# Design review: a minibinder against an Actinomycetes GNAT acetyltransferase domain protein

The target is an acetyltransferase (GNAT) domain-containing protein from Actinomycetes.

Target sequence, possibly a single domain of the protein: MLIRPRTPGDLEACVKALAGVHAADRYPVDWPDDPGGWLTPGGLERAWVAAEDGAVLGHVGLTADLEVTRLFVVPAARGRGLAELLLDAARAAARGRPVTLEVSSEGTAAIARYERSGWRRTGSSRATWLNAAGEPALLHHYVSPPPH

Starting minibinder sequence: MEEEEEEEERLFEEFVEYAEELFEEYRDESPNELNIKASAALEDFYEEYLKGLDMDEVWELYEELFRAFIEKRR

The two are predicted to dock like this:
């Protein structure tokens, strides 16, 4: 397994990885009509994959505004620290500038990880989609800790 | 045509040389730290000097070089 930049040839494997994540977690909530396009949203400047034996195990994107987006790890590869490694790649590309991310309030394990790693909550917003309780989902906003 | 192939080979050789230099520079790091640091520097190098090369081929080569270096380190 290694982390490297996403290449055009990776997109099919990234879509396959995303399909497994969608089935397990409903991320994205609705399966997109164009999954490859969804993985290359407007403003995306860089992306990385966790790759192993021709398979994509994880993905992260970084926008021109230094927002981390499209961060996911396939269920079978969880518990290996891959999300942290993907974030390390994005932060290395930011060259000491802070990066931001949004996370659902229901993602309690991810939130605990971010806060233990020194990420700071900067605010919250309501999504246009509904959580399991039938309410607009609550999203927490984070900024990365300073580099060491 | 032969000139373009020779230039492409030269650029791949430069990638290999720089990758090996970076691997040696970070040889005392964990494999994960080595990977993150070397690939970040190589991404900048690619963008500045090597954009004429097929990105799929470049990063497949990186994987081969990284794997070989880690195996030899054992």

All structures and binding effects here are model predictions, and experiments might show something different.

## Helix 3 and the target's Thr7 loop

Round 1 makes the edit D56N in helix 3 of the binder, and predicted binding is reduced relative to the starting design, which serves as the baseline. Asp56 hydrogen bonds to the target's Thr7 and to the backbone of Gly9 in the same loop. Asn56 keeps these bonds, but the neighbouring binder residue Met55 loses its packing against target Pro8. That loss may contribute, and a charged carboxylate may also be a better partner for this loop than a neutral amide. Asp56 stays.

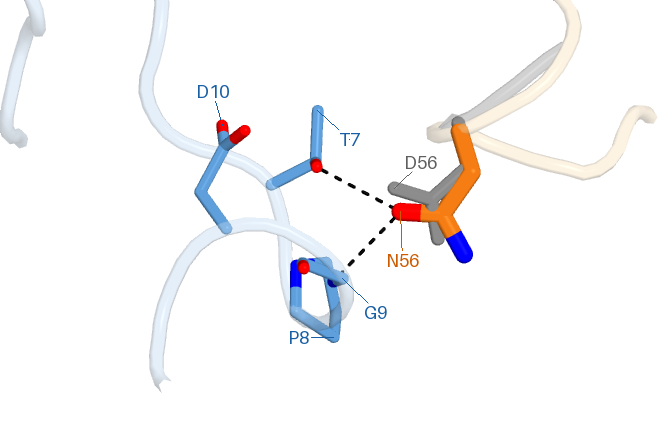
D56N beside target Thr7, Pro8, Gly9 and Asp10, with the old side chain in gray, the new one in orange and the target's residues in blue. The close-ups each come from a single predicted structure, whose polar contacts are dashed; the description keeps to bonds found in a majority of the models.

## Helix 2 and the target surface from Leu85 to Arg95

Round 2 tries I36Q in helix 2, which ranks worse than the baseline. Ile36 rests against the target's Ile3, in a strand, and against Asp88 and Ala89, in a helix. Gln36 gives up that packing and only grazes target Asp88 and Ala92. The likely reason is that a branched hydrocarbon fills the space between strand and helix, where a flexible polar amide finds no partner to repay the cost of shedding water. The edit is dropped.

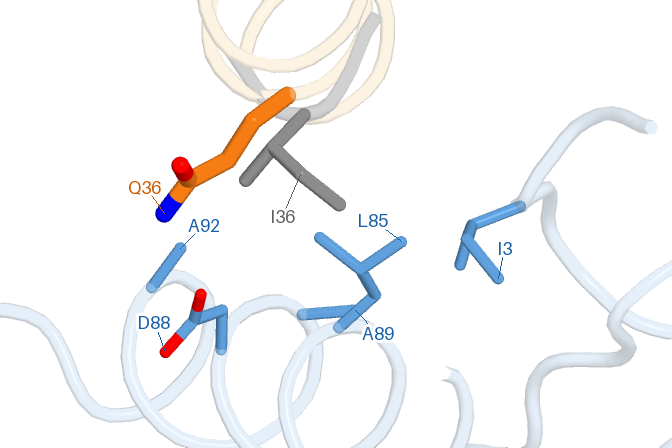
I36Q among target Ile3, Leu85, Asp88, Ala89 and Ala92.

In round 3, A40V, one turn further along helix 2, comes out ahead in the prediction. Ala40 makes only marginal contact with target Ala92, whereas Val40 packs against both Ala92 and Ala93. The binder's Ile36 also gains contact with target Leu85. Because the target's alanines project so little from their helix, the extra methyl groups of valine probably supply the reach needed to close a nonpolar gap. A40V joins the baseline.

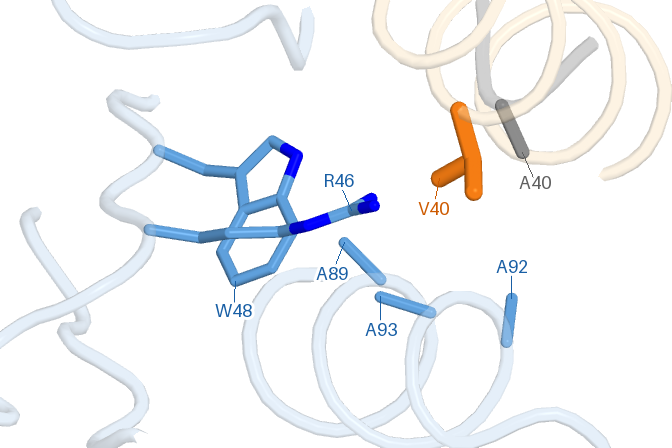
A40V with target Arg46, Trp48, Ala89, Ala92 and Ala93.

Round 4 brings D44E, also in helix 2, and predicted binding is essentially unchanged. In the current baseline, Asp44 forms salt bridges with the target's Arg46, in a strand, and Arg95, in a loop. Glu44 preserves them and adds packing against Arg46, while binder Val40 picks up a backbone hydrogen bond with that same arginine. The added contacts bring no clear gain, perhaps because the shorter acid already reaches its partners. The baseline keeps Asp44.

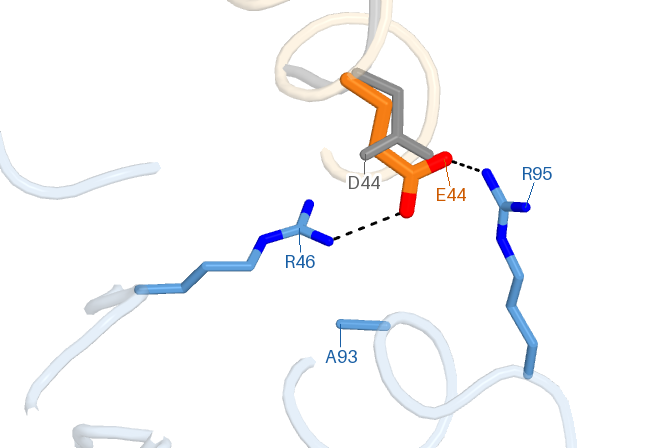
D44E near target Arg46, Ala93 and Arg95.

Round 5 returns to position 40 with V40E, which is predicted to be severely damaging. Val40 sits against target Ala92 and Ala93, but the glutamate variant cannot be placed on the target with confidence, so there are no reliable new contacts to compare. A plausible reading is that a site that accepts alanine and prefers valine cannot accommodate a longer, charged side chain, even with target arginines nearby. Val40 is retained.

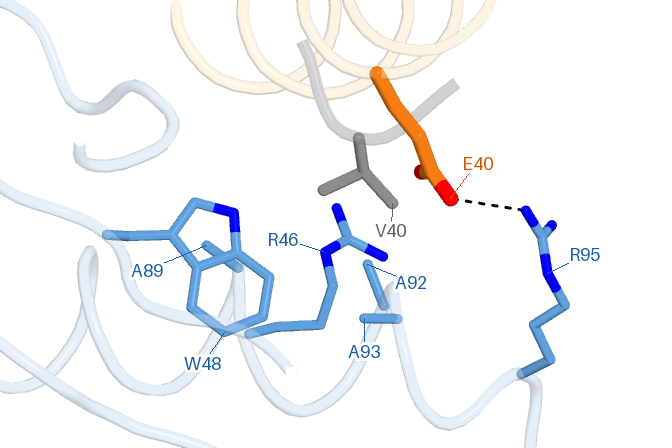
V40E shown with target Arg46, Trp48, Ala89, Ala92, Ala93 and Arg95.

## Helix 2 and the target's strands

The edit in round 6, E43T, is predicted to be tolerated, ranking about level with the baseline. Glu43 lies against target Pro5, forms a salt bridge with Arg46 and hydrogen bonds to Trp48. The shorter, neutral Thr43 only packs against Arg46. Elsewhere, the binder's Asn35 and Ile36 lose their packing with target Ile3, and Ile36 also loses target Leu85. The contacts do not explain why these losses cost so little. The edit is not carried forward.

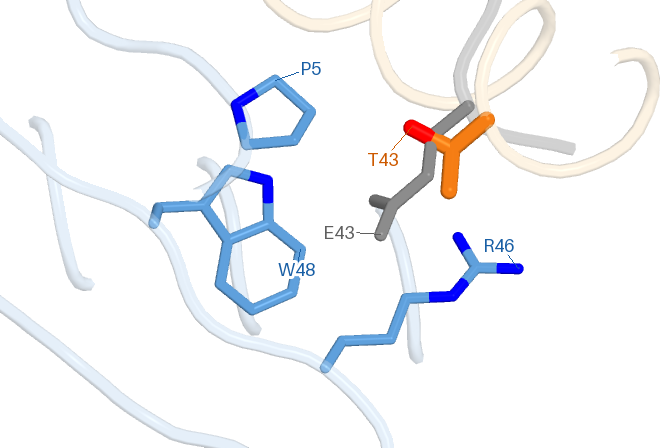
E43T facing target Pro5, Arg46 and Trp48.

With S39A in round 7, predicted binding is improved. Ser39 lightly brushes the target's strand residues Ile3, Arg4 and Pro5, and Ala39 has similarly faint contact with Ile3 and Pro5, so no new interaction accounts for the gain. Alanine favors a helix more than serine does and may steady this part of helix 2. It also removes a hydroxyl that may be poorly satisfied beside nonpolar side chains. The baseline now carries S39A/A40V.

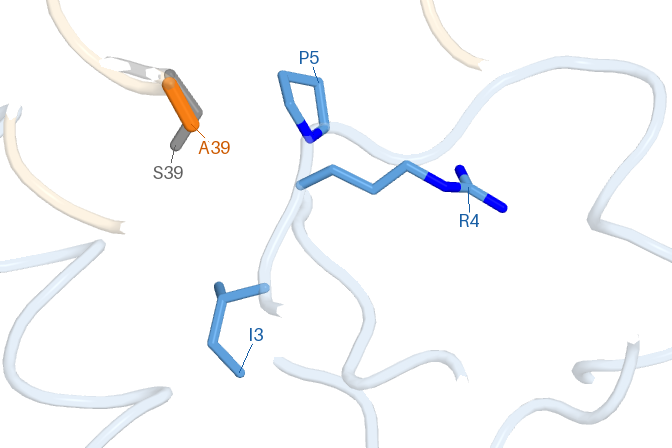
S39A alongside target Ile3, Arg4 and Pro5.

## Other faces of helix 2 and the binder's N-terminus

Round 8 introduces K37Y in helix 2, and the design ranks about the same as the baseline. Neither Lys37 nor Tyr37 holds a consistent contact with the target. Exchanging a positive charge for an aromatic ring presumably matters little because this side chain lies outside the interface, even though it directly follows Ile36 in the binder. Lys37 remains.

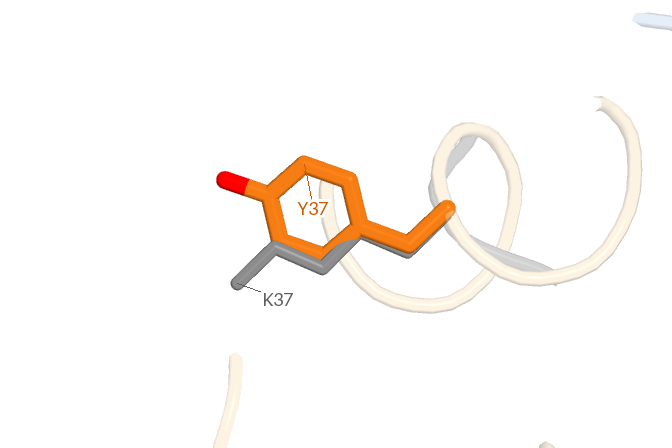
K37Y on the binder, with no target residue close enough to be drawn.

M1N, in round 9, leaves predicted binding about where it was. The position lies in the loop at the binder's N-terminus, and neither methionine nor asparagine engages the target in any sustained way. With no interaction to make or break, the change in polarity appears to be of little consequence. The baseline keeps Met1.

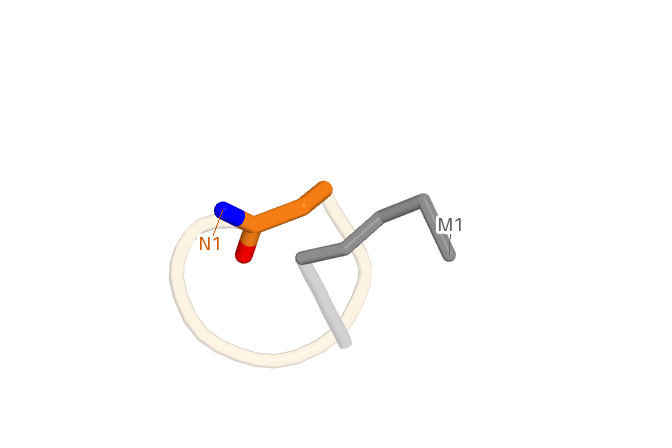
M1N at the binder's N-terminus, with no target residue within drawing range.

Round 10 tests E33M, near the start of helix 2, which comes out neither ahead nor behind in the prediction. In the starting design Glu33 lies near the like charge of target Asp88, but in the current baseline it has no stable target contact. Met33 just reaches Asp88. Removing the acid could in principle relieve repulsion, though the result suggests there is little to relieve. The edit is not adopted.

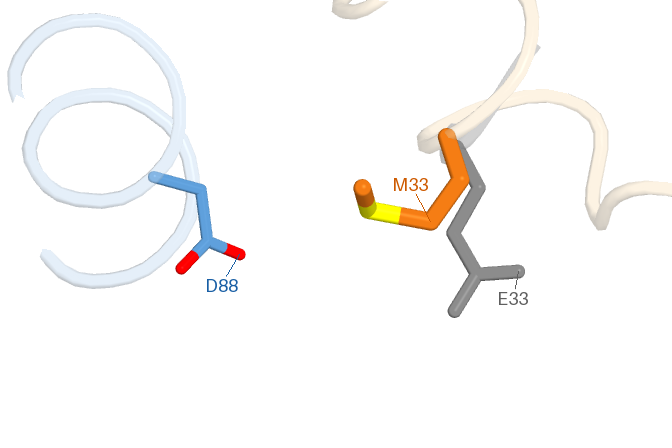
E33M near target Asp88.

## Helices 2 and 3 at the target's N-terminal segment and arginines

In round 11, M55A in helix 3 is expected to have little effect on affinity. Met55 packs against Thr7 and Pro8 of the target loop, while Ala55 keeps only the Thr7 contact. The long side chain therefore seems dispensable. This also bears on round 1: since the Pro8 contact can go here without evident cost, the D56N penalty more likely comes from losing the carboxylate itself. Met55 stays in the baseline.

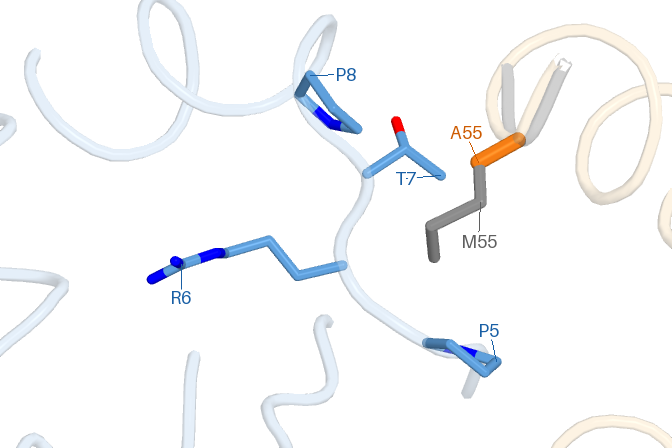
M55A beside target Pro5, Arg6, Thr7 and Pro8.

Round 12 makes the helix 2 edit D44S, and it is predicted to be tolerated, with no clear gain. The salt bridges from Asp44 to target Arg46 and Arg95 give way to a hydrogen bond from Ser44 to Arg95. Aspartate, glutamate and serine all rank alike here, which suggests that a polar partner is sufficient and the charge adds little. Salt bridges at a protein surface often yield a small net benefit because water competes for the charged groups. Asp44 is kept.

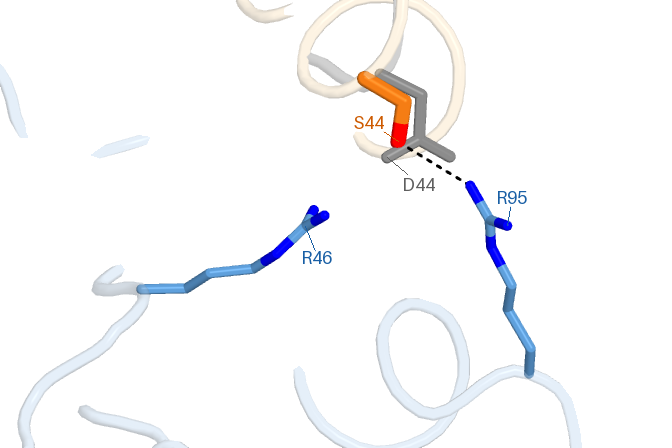
D44S with target Arg46 and Arg95.

Round 13 places E63W in helix 3, an edit expected to reduce affinity. Glu63 packs against the target's strand residues Leu2 and Arg4 and forms a salt bridge with Arg4. Trp63 still contacts Leu2 but loses both the packing and the charge pairing with Arg4. The large ring apparently cannot make up for that loss, although this edit alone does not separate the missing charge from the added bulk. Glu63 stays.

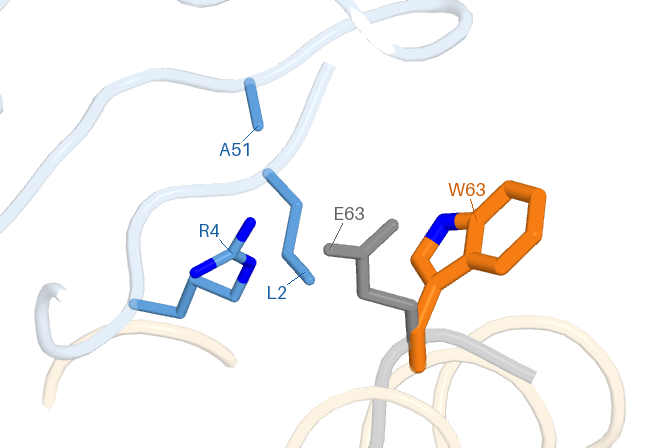
E63W next to target Leu2, Arg4 and Ala51.

For F66L, further along helix 3 in round 14, predicted binding is effectively unchanged. Phe66 lies against target Leu2, and Leu66 does the same. The contact seems to rely on nonpolar surface that either side chain can provide, with no special need for an aromatic ring. The baseline retains Phe66.

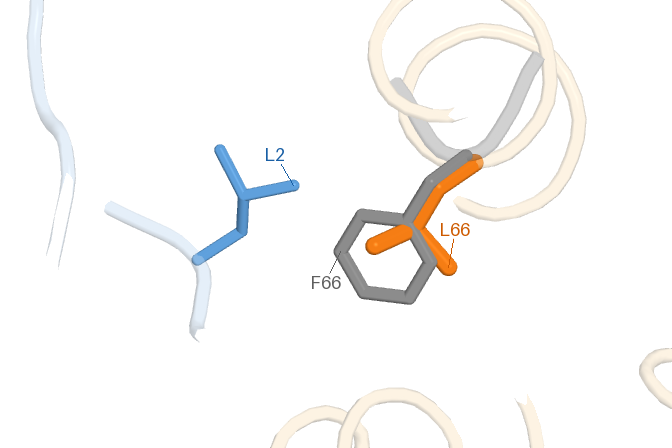
F66L beside target Leu2.

## Helix 2 at the target's Trp48 and Leu85

Round 15 revisits position 43 with E43N, which ranks roughly level with the baseline. Here Glu43 packs against target Pro5, Arg46 and Trp48, with the salt bridge to Arg46 and the hydrogen bond to Trp48 in place. Asn43 keeps only the Pro5 packing. Together with E43T, this suggests that the glutamate contributes less than its contacts imply, possibly because the cost of desolvating and ordering it offsets what it gains. The edit is not carried forward.

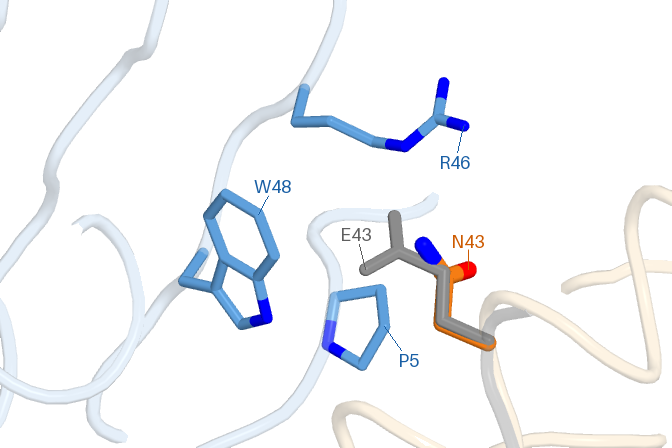
E43N with target Pro5, Arg46 and Trp48.

Round 16 tries N32D, early in helix 2, and the prediction shows no clear change in binding. Asn32 and Asp32 have nearly the same shape, and each packs against target Leu85. That contact appears indifferent to whether the side chain ends in an amide or a carboxylate. Asn32 remains.

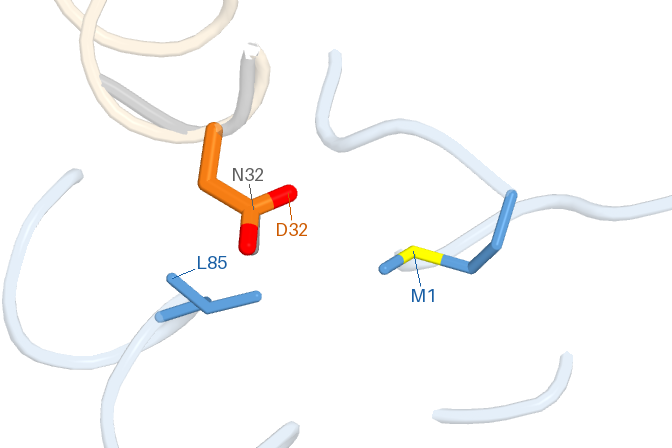
N32D near target Met1 and Leu85.

## The interface as a whole

The best design overall is the starting minibinder with S39A/A40V. It ranks better than the start, and its interface is predicted with confidence.

Final sequence: MEEEEEEEERLFEEFVEYAEELFEEYRDESPNELNIKAAVALEDFYEEYLKGLDMDEVWELYEELFRAFIEKRR

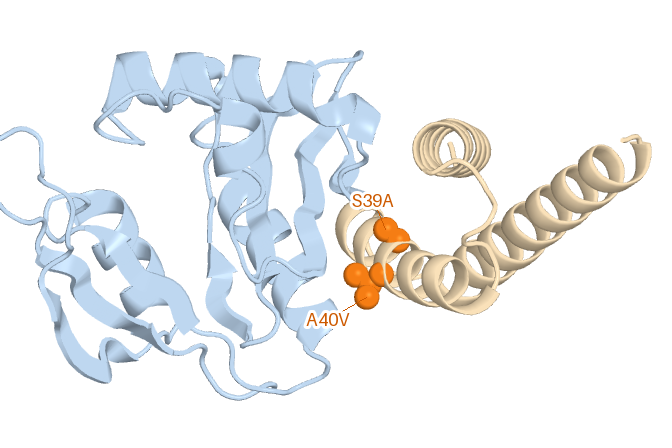
The whole final complex, with the target in pale blue, the binder in pale orange and the side chains changed by S39A/A40V as orange spheres.

The predictions favor a binder whose helix 2 presents a compact nonpolar face. Position 36 suits a branched hydrophobic residue such as isoleucine, spanning target Ile3 and the helical residues Leu85, Asp88 and Ala89. Position 40 does best with valine among the residues tried, set against target Ala92 and Ala93, and position 39 prefers alanine to serine. On helix 3, the predictions favor acidic side chains: Asp56 for the target's Thr7 and Gly9 backbone, and Glu63 for its Arg4.

The binder's Asn35 packs against target Leu2 and Ile3 and hydrogen bonds to the Ile3 backbone, and its Trp59 covers target Arg4, Pro5 and Thr7. Both are prominent in the modelled interface, but neither is edited, so their importance is untested. Other contacting binder positions allow some freedom: 32 accepts aspartate, 43 threonine or asparagine, 44 glutamate or serine, 55 alanine and 66 leucine. These edits are each tolerated singly and may not be in combination. The edits tried at binder positions 1, 33 and 37 offer no predicted gain.

Above all, the predictions argue against a long, charged side chain such as glutamate at position 40. They also disfavor a polar amide at 36, the neutral amide in place of Asp56, and a bulky aromatic in place of Glu63.